The target is a putative TetR-family transcriptional regulator from Actinomycetes.

Target sequence: METTVEDARIARTRAAVREAVRSLFEEEGPAALTHQRVAQRAEVGRATIYRHWPRQIDLVTEAMTITEQPLLRAGEGPLREWLSRELIRSAADLAQPVARQFLTTVIATADQNPAVAALRDDLLRRISSLLRGAIDRAVAAGETVAERDNDELLAQILGPLIFRVTIQRAPVDRAFADRIVDAALGPAA

Starting binder sequence: MSLSPKELEDALFEALLNGQKMSLEERKAAAEEFSREYGEDDPDLSFIVRNVKRFMSQPGLTRKEWAYGFVYIVLLFRGYAKYKEAS

In silico complex, binder last:
């Protein structure tokens, strides 16, 4: 009981900080992400924030995991709806020149630059974990999801997205996003 | 000179943060100065420096575009730092 209560308290604090960094980042940019501003917005003590995010760059990094996840972000709700929403959002983000340049730079140079390869591997690991978590939650919630190799599923979801935005330079609307999801997961029941 | 990856990250962070408030021409000058100061002797770091220069030289960045570019450069640097720690 005490451990469970402590876990819930830690999780609630983390969620409050994540929302504070998200909103400050969107409203004012990375300069606003100071321990003082985040503590004030999150209604959490500064000492608690320093313990988990010792430096301002750690707070910026937290905003990055929320807003910079270029391809998939953590979320809730039915698996197919979450995937369609994330495909549409990711396409809009990747349509921005800086985001597209980042992705194409990683693709083009990772084979010759170990630092870029390390970044690529870390981003891929995080995206893979998010997809697996979303599928596990969907199954636990009673959704029928056919067993699939997670890496192959990622390729079926991200491949069309990346090609659409970076090569074709065209948007991903709801209809196209739904077709990607149907091709990857099979038609909705 | 042997700045730690943390010290280089601090320098990069401050350069990017200051650049948010600069004119385009000030950003270009700041990026060249950063390049001279940190980038010339390490091929792996020179990649990061080239991306800093490219980003800082883009005209007409919105606040949102600036935030995305800031984040992407920091991520590239963290890949470099992780690689150097493993070496």
């Amino acid at each position: 009981m005490e451990t469970t209560v402590e876990d819930a308290r830690i999780a609630r604090t983390r969620a409050a900080v994540r929302e504070a960094v998200r909103s400050l980042f969107e409203e004012e940019g990375p300069a606003a992400l100071t321990h003082q501003r985040v503590a004030q917005r999150a209604e959490v003590g500064r000492a608690t924030i320093y313990r988990h995010w010792p430096r301002q760059i750690d707070l910026v990094t937290e905003a990055m995991t929320i807003t910079e996840q270029p391809l998939l972000r953590a979320g809730e709700g039915p698996l197919r709806e979450w995937l369609s929403r994330e495909l549409i959002r990711s396409a809009a983000d990747l349509a921005q020149p800086v985001a597209r340049q980042f992705l194409t730079t990683v693709i083009a140079t990772a084979d010759q630059n170990p630092a870029v390869a390390a970044l690529r591997d870390d981003l891929l690991r995080r995206i893979s974990s998010l997809l697996r978590g979303a599928i596990d939650r969907a199954v636990a919630a009673g959704e029928t999801v056919a067993e699939r190799d997670n890496d192959e599923l990622l390729a079926q979801i991200l491949g069309p997205l990346i090609f659409r935005v970076t090569i074709q330079r065209a948007p991903v609307d709801r209809a196209f996003a739904d077709r990607i999801v149907d091709a990857a997961l099979g038609p909705a029941a | 000179m042997s700045l730690s990856p943390k010290e280089l990250e601090d320098a990069l962070f401050e350069a990017l943060l200051n650049g948010q408030k600069m004119s385009l021409e000030e950003r270009k000058a700041a990026a060249e100065e950063f390049s001279r100061e940190y980038g010339e002797d390490d091929p792996d770091l020179s990649f990061i420096v080239r991306n800093v220069k490219r980003f800082m030289s883009q005209p007409g960045l919105t606040r949102k575009e600036w935030a995305y570019g800031f984040v992407y450069i920091v991520l590239l640097f963290r890949g470099y730092a992780k690689y150097k720690e493993a070496s």

All structures and binding effects described here were computed, not measured.

## Step 1: Positions 47 and 70

The binder edits F47→L + F70→Q were predicted to be deleterious. They removed aromatic rings from helices 3 and 4, but neither the starting design nor the variant could be placed confidently on the target, so contacts could not explain the difference. The starting design remained the current lead.

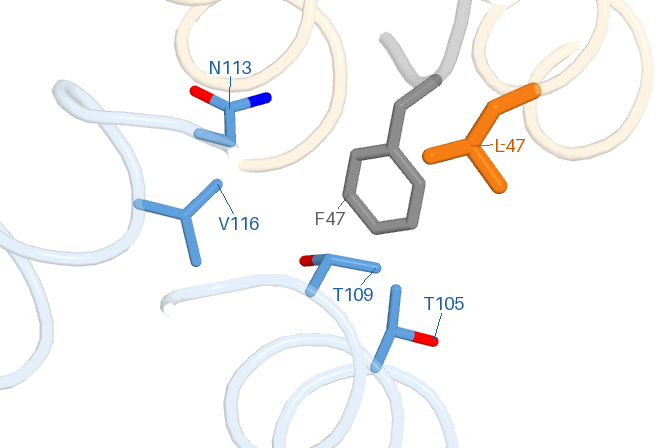
F47→L with target T105, T109, N113 and V116; close-ups show the old side chain in gray, the new one in orange and target residues in blue. These views use one predicted model apiece and draw its polar contacts as dashes; a bond that most other predictions lack is treated as absent in the text.

## Step 2: Position 68

With Y68→R in helix 4, the modelled interface improved. A previously uncertain pose became defined, with the arginine forming salt bridges to target E68 and D93. A positive charge between these acidic residues probably provided an anchor that tyrosine could not. The edit was carried forward.

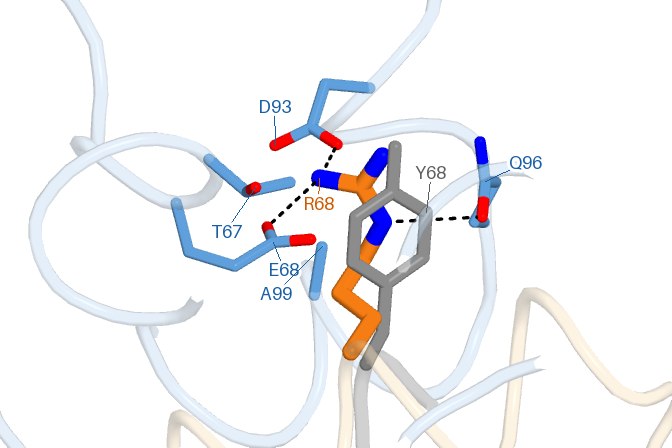
Y68→R with target T67, E68, D93, Q96 and A99.

## Step 3: Position 72

Y72→L, also in helix 4, was predicted to be deleterious. The tyrosine had rested against target V98, A99 and F102, and with leucine the binder no longer had a reliable pose. This hydrophobic patch seemed to need the reach and flat face of a ring, and Y72 was retained.

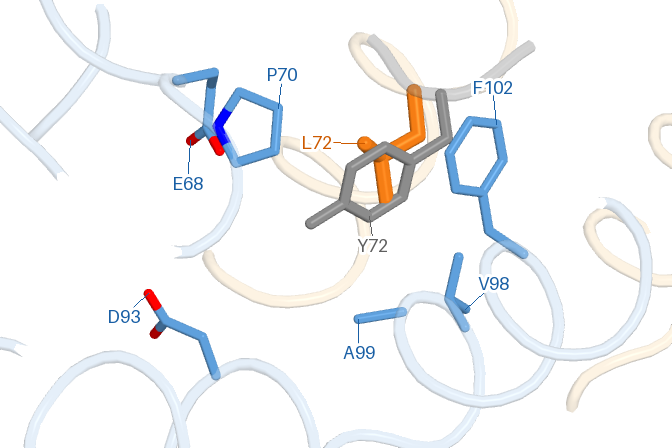
Y72→L with target E68, P70, D93, V98, A99 and F102.

## Step 4: Position 76

L76→F was predicted to be neutral. The helix 4 leucine had packed against target F102 and L119, while phenylalanine kept both and also reached T105 and V106. Elsewhere, binder E9 met target I57 and binder R78 met target T61. The site apparently had room for a larger hydrophobic group without rewarding it, so the current lead was unchanged.

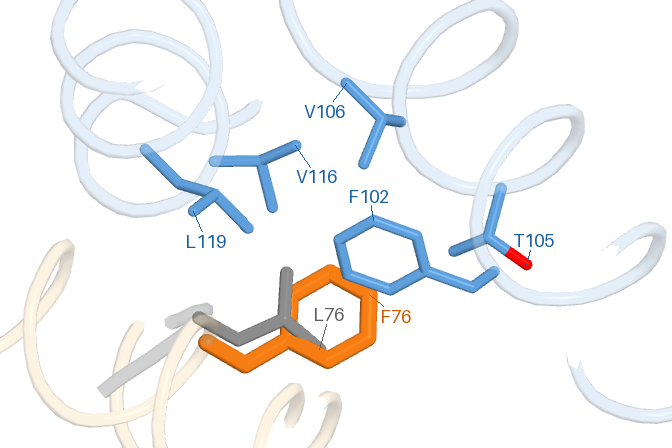
L76→F with target F102, T105, V106, V116 and L119.

## Step 5: Position 17

After L17→I in helix 1, the modelled interface improved greatly. Leucine had touched target P30, A31 and Q56, whereas isoleucine lay against V60. Binder F70 gained target F25 and binder L75 gained target P70, although binder R68 lost its salt bridge to target E68. Branching closer to the backbone may have let both helices settle more snugly against hydrophobic surface. This variant became the current lead.

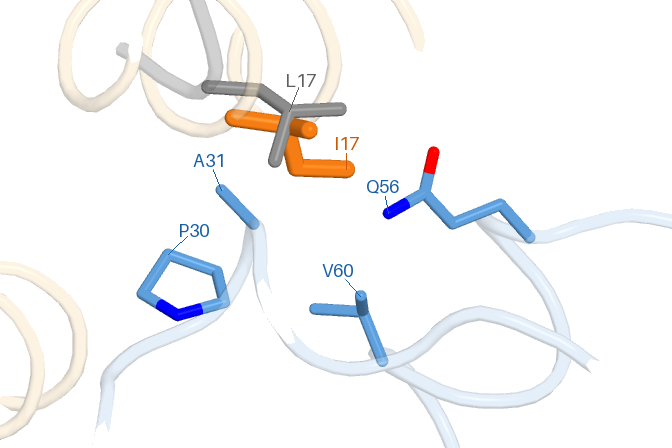
L17→I with target P30, A31, Q56 and V60.

## Step 6: Position 69

The modelled interface deteriorated sharply with G69→M in helix 4. Like glycine, methionine only grazed target V98. The losses lay in helix 1, where binder F13 left target T61, I17 left target V60, and Q20 lost its hydrogen bond to the target E28 backbone. Binder K6 also approached the like-charged target R55. The added bulk may have shifted the binder, and glycine was kept.

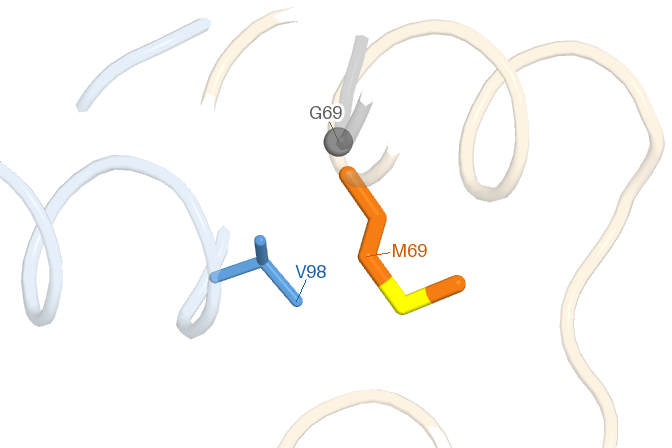
G69→M with target V98.

## Step 7: Positions 14 and 71

E14→L + V71→N was predicted to be beneficial. In helix 1, leucine packed against target I57, which glutamate had hardly reached. In helix 4, valine's contacts with target F25 and M64 gave way to asparagine lying against T67 and hydrogen bonding to the E68 backbone. Binder R78 also engaged target M64, while binder L75 moved from target P70 to T67.

Both replacements plausibly suited their surroundings, one hydrophobic and the other an exposed loop backbone, but their contributions could not be separated. Both entered the current lead.

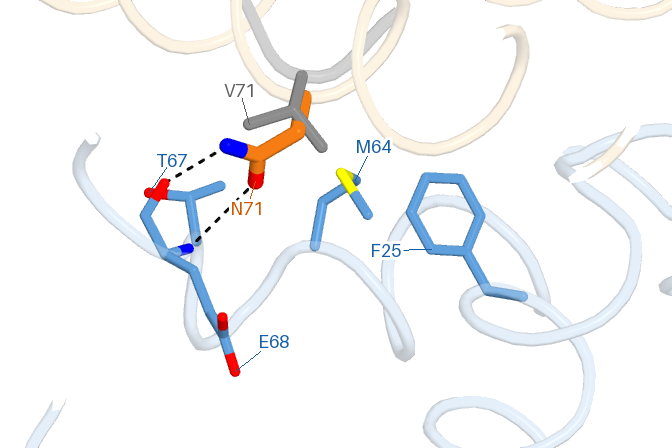
V71→N with target F25, M64, T67 and E68.

## Step 8: Positions 13, 55 and 63

F13→L + F55→V + R63→K was predicted to be deleterious. In helix 1, F13 had spanned target I57, V60, T61 and M64, but leucine reached only I57. In helix 3, valine failed to hold the contact F55 had made with target V98. Lysine in helix 4 preserved arginine's salt bridge to target E28. Lost aromatic packing was the likelier cause, though no edit was isolated, and the set was dropped.

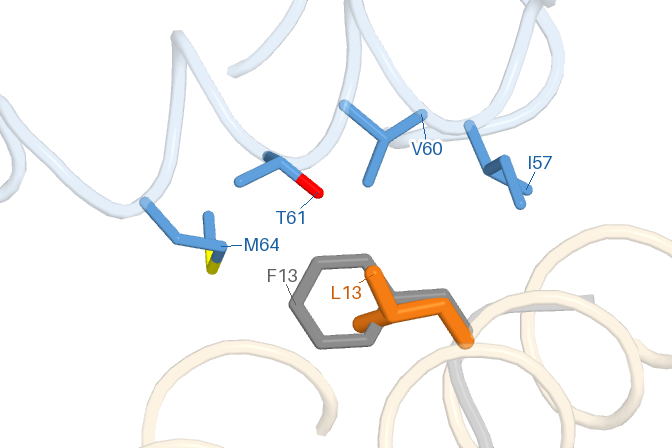
F13→L with target I57, V60, T61 and M64.

## Step 9: Positions 51, 63 and 75

The modelled interface improved with N51→Q + R63→K + L75→M. Position 51 in helix 3 still only brushed target T105, and position 63 still paired with target E28. In helix 4, methionine kept leucine's contacts with target T67, F102 and L123 and added Q69. Its flexible chain may have fitted better between the target's loop and helices, but the gain could be credited only to the combination. All three edits were carried forward.

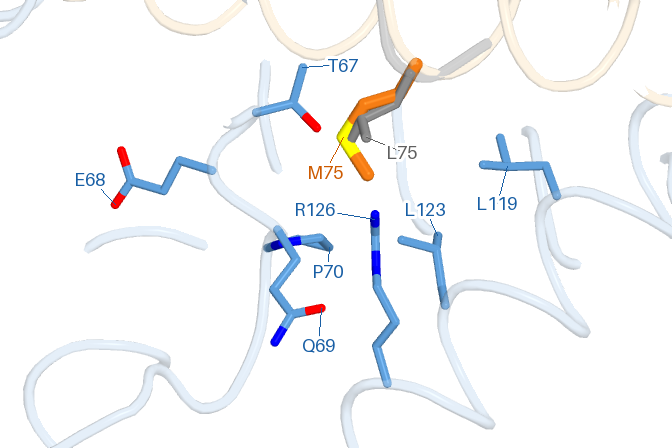
L75→M with target T67, E68, Q69, P70, L119, L123 and R126.

## Step 10: Position 83

Y83→A, near the end of helix 4, was predicted to be deleterious. Tyrosine had covered target P114 and A115, while alanine touched only P114. Despite some new contacts elsewhere, binder D44 lost target A115, F13 lost target M64, and K63 lost its salt bridge to target E28. The ring probably steadied this edge of the interface, and it stayed.

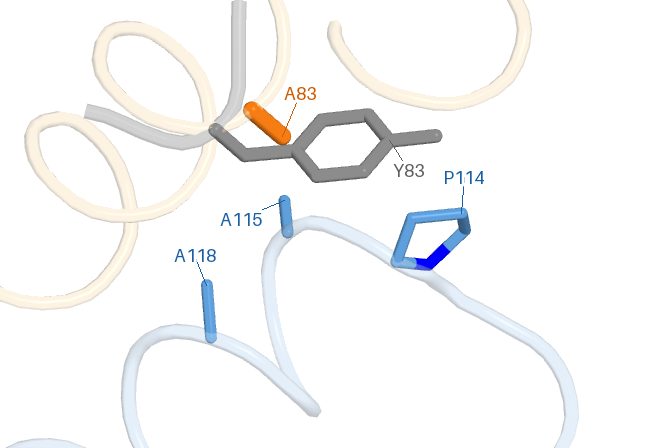
Y83→A with target P114, A115 and A118.

## Step 11: Positions 20, 68 and 76

Q20→M + R68→A + L76→D was predicted to be strongly deleterious. The variant had no dependable pose. In helix 1, Q20 had hydrogen bonded to the backbone of target E28 and A31, which methionine's side chain could not do. Alanine removed R68's salt bridge to target D93 and hydrogen bond to Q96. Aspartate put a charge where L76 had met the hydrophobic target F102 and L119. Any of these could have contributed, and none was kept.

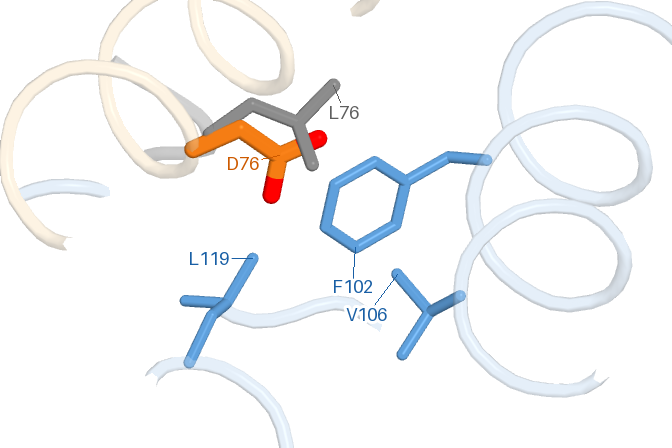
L76→D, with the variant laid onto the earlier design's pose, beside target F102, V106 and L119.

## Step 12: Positions 63, 67 and 70

With K63→H + A67→V + F70→M, all in helix 4, the modelled interface deteriorated markedly. Histidine exchanged the salt bridge to target E28 for hydrogen bonds to the backbone of E26 and E27. Valine kept alanine's contact with target F25 but lost E26. Methionine retained target P30 and M64 but lost F25 and V60. Weaker charge pairing, crowding and thinner packing were all plausible causes, and the current lead stood.

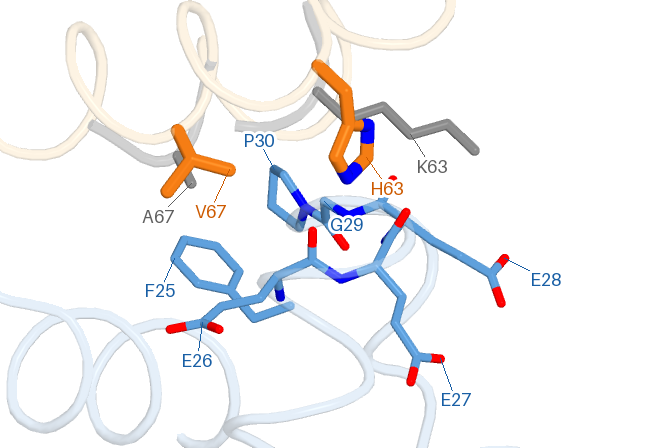
K63→H + A67→V with target F25, E26, E27, E28, G29 and P30.

## Step 13: Positions 44 and 83

D44→L + Y83→A was predicted to be highly deleterious. Leucine in helix 3 touched target A115 just as aspartate had, while A83 made no lasting contact. Binder K64 and A67 lost target E27 and E26, and N71 lost its hydrogen bond to the target E68 backbone. Since Y83→A alone had cost less, D44→L probably added to the damage, although its own contact did not show why. Both edits were discarded.

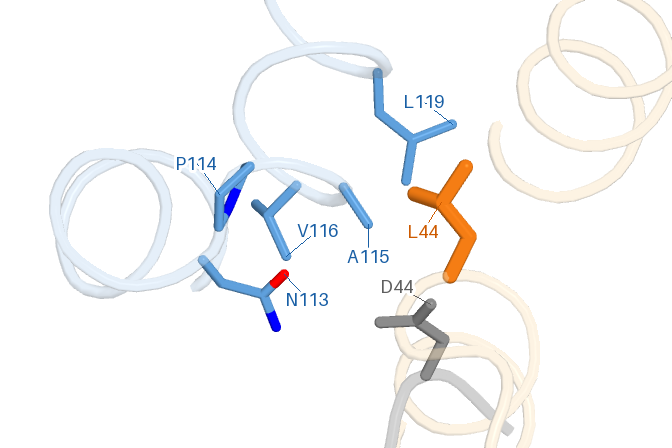
D44→L with target N113, P114, A115, V116 and L119.

## Step 14: Position 10

D10→E in helix 1 left the modelled interface essentially unchanged. The longer acid kept the contact with target I57 and formed a salt bridge to R55. However, binder A67 lost target E26, N71 lost its backbone hydrogen bond to target E68, and R78 no longer packed against target M64. These changes may have cancelled out, and D10 remained.

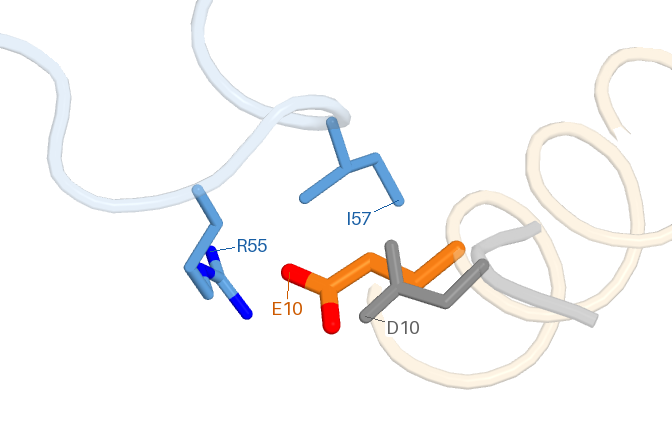
D10→E with target R55 and I57.

## Step 15: Positions 10, 78 and 83

The modelled interface deteriorated severely after D10→L + R78→Y + Y83→W. Leucine barely reached target I57. In helix 4, tyrosine only skimmed target M64, where arginine had both packed and hydrogen bonded to the backbone. Tryptophan kept target P114 and A115. Binder F13, L14 and D44 also lost contacts with target T61, I57 and A115, respectively. The more hydrophobic set apparently seated the binder less well and was not adopted.

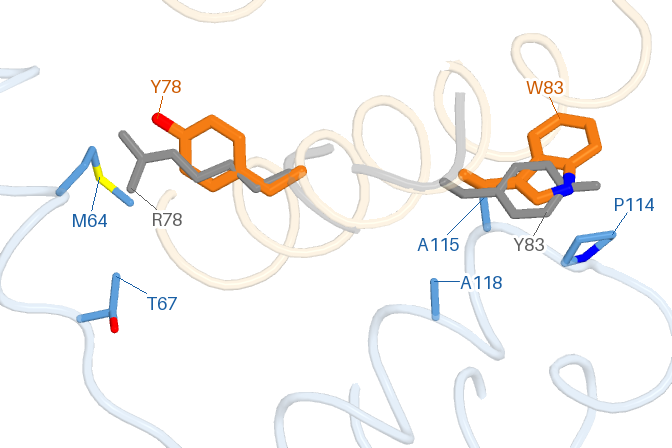
Y83→W + R78→Y with target M64, T67, P114, A115 and A118.

## Step 16: Positions 64, 72 and 83

K64→R + Y72→W + Y83→W, all in helix 4, was predicted to be deleterious. Arginine still touched target E27, and W83 added A118 to the contacts with target P114 and A115. W72 kept target P70, A99 and F102 but lost V98 and tyrosine's hydrogen bond to D93. Nearby, binder M75 lost target T67 and F102. The larger ring at 72 may have disturbed its neighbours, though it was not tested alone. The current lead was retained.

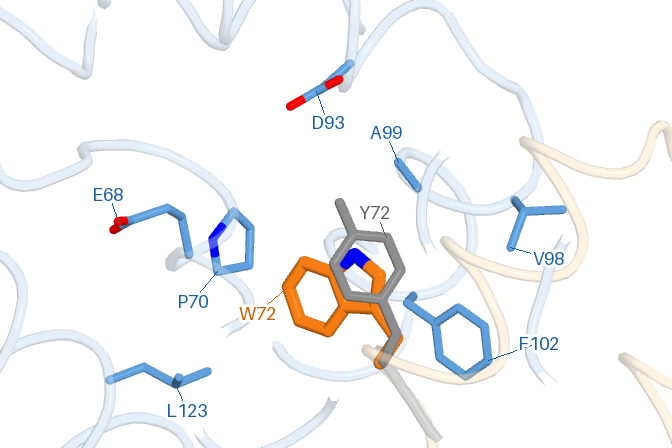
Y72→W with target E68, P70, D93, V98, A99, F102 and L123.

## Step 17: Position 66

W66→Y in helix 4 was predicted to be neutral. Tryptophan had made no consistent target contact, whereas tyrosine reached P30. Meanwhile, binder A67 lost target E26, M75 lost target T67, and N71 lost its hydrogen bond to the target E68 backbone. The new contact seemed only to offset these losses, so the edit was not carried forward.

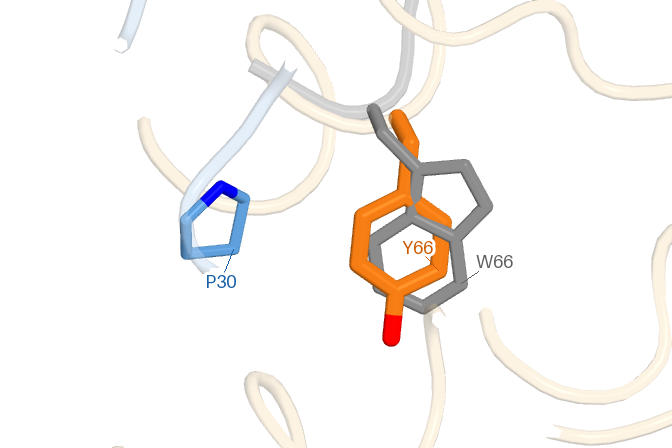
W66→Y with target P30.

## The resulting design

The best design overall came from step 9 and carried E14→L + L17→I + N51→Q + R63→K + Y68→R + V71→N + L75→M. Its modelled interface was confident and far better than that of the starting design.

Final binder sequence: MSLSPKELEDALFLALINGQKMSLEERKAAAEEFSREYGEDDPDLSFIVRQVKRFMSQPGLTKKEWARGFNYIVMLFRGYAKYKEAS

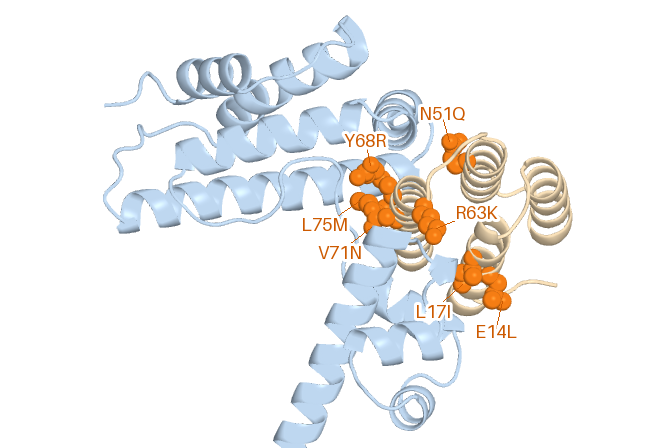
The final complex, with the target in pale blue, the binder in pale orange and side chains that differ from the start as orange spheres.

## What this target wants

The predictions favored closely fitted hydrophobic side chains on two target surfaces. Against target I57, V60, T61 and M64, helix 1 supplied an aromatic F13, an aliphatic L14 and a branched I17, joined by F70 from helix 4, which also reached target F25 and P30. Around target F102, the favored binder residues were tyrosine at 72, flexible methionine at 75 and a hydrophobe at 76, where leucine and phenylalanine performed alike. Binder F47 and F55 extended this packing, and Y83 covered target P114 and A115.

Polar groups were favored where they had specific partners. Binder R68 paired with target D93, and a basic residue at 63 paired with target E28. Binder Q20, N71 and R78 hydrogen bonded to the target backbone, although support for these and for position 63 came only from combined edits.

The predictions argued against bulk at binder position 69, leucine at 72 and alanine at 83. Less certainly, they disfavored shrinking the rings at 13, 55 or 70, crowding 67, placing a charge at 76, making 44 or 78 hydrophobic, and using tryptophan at 72. New contacts at 10, 66 and 76 brought no predicted gain, so the models favored preserving the fit of the whole interface over simply adding contacts.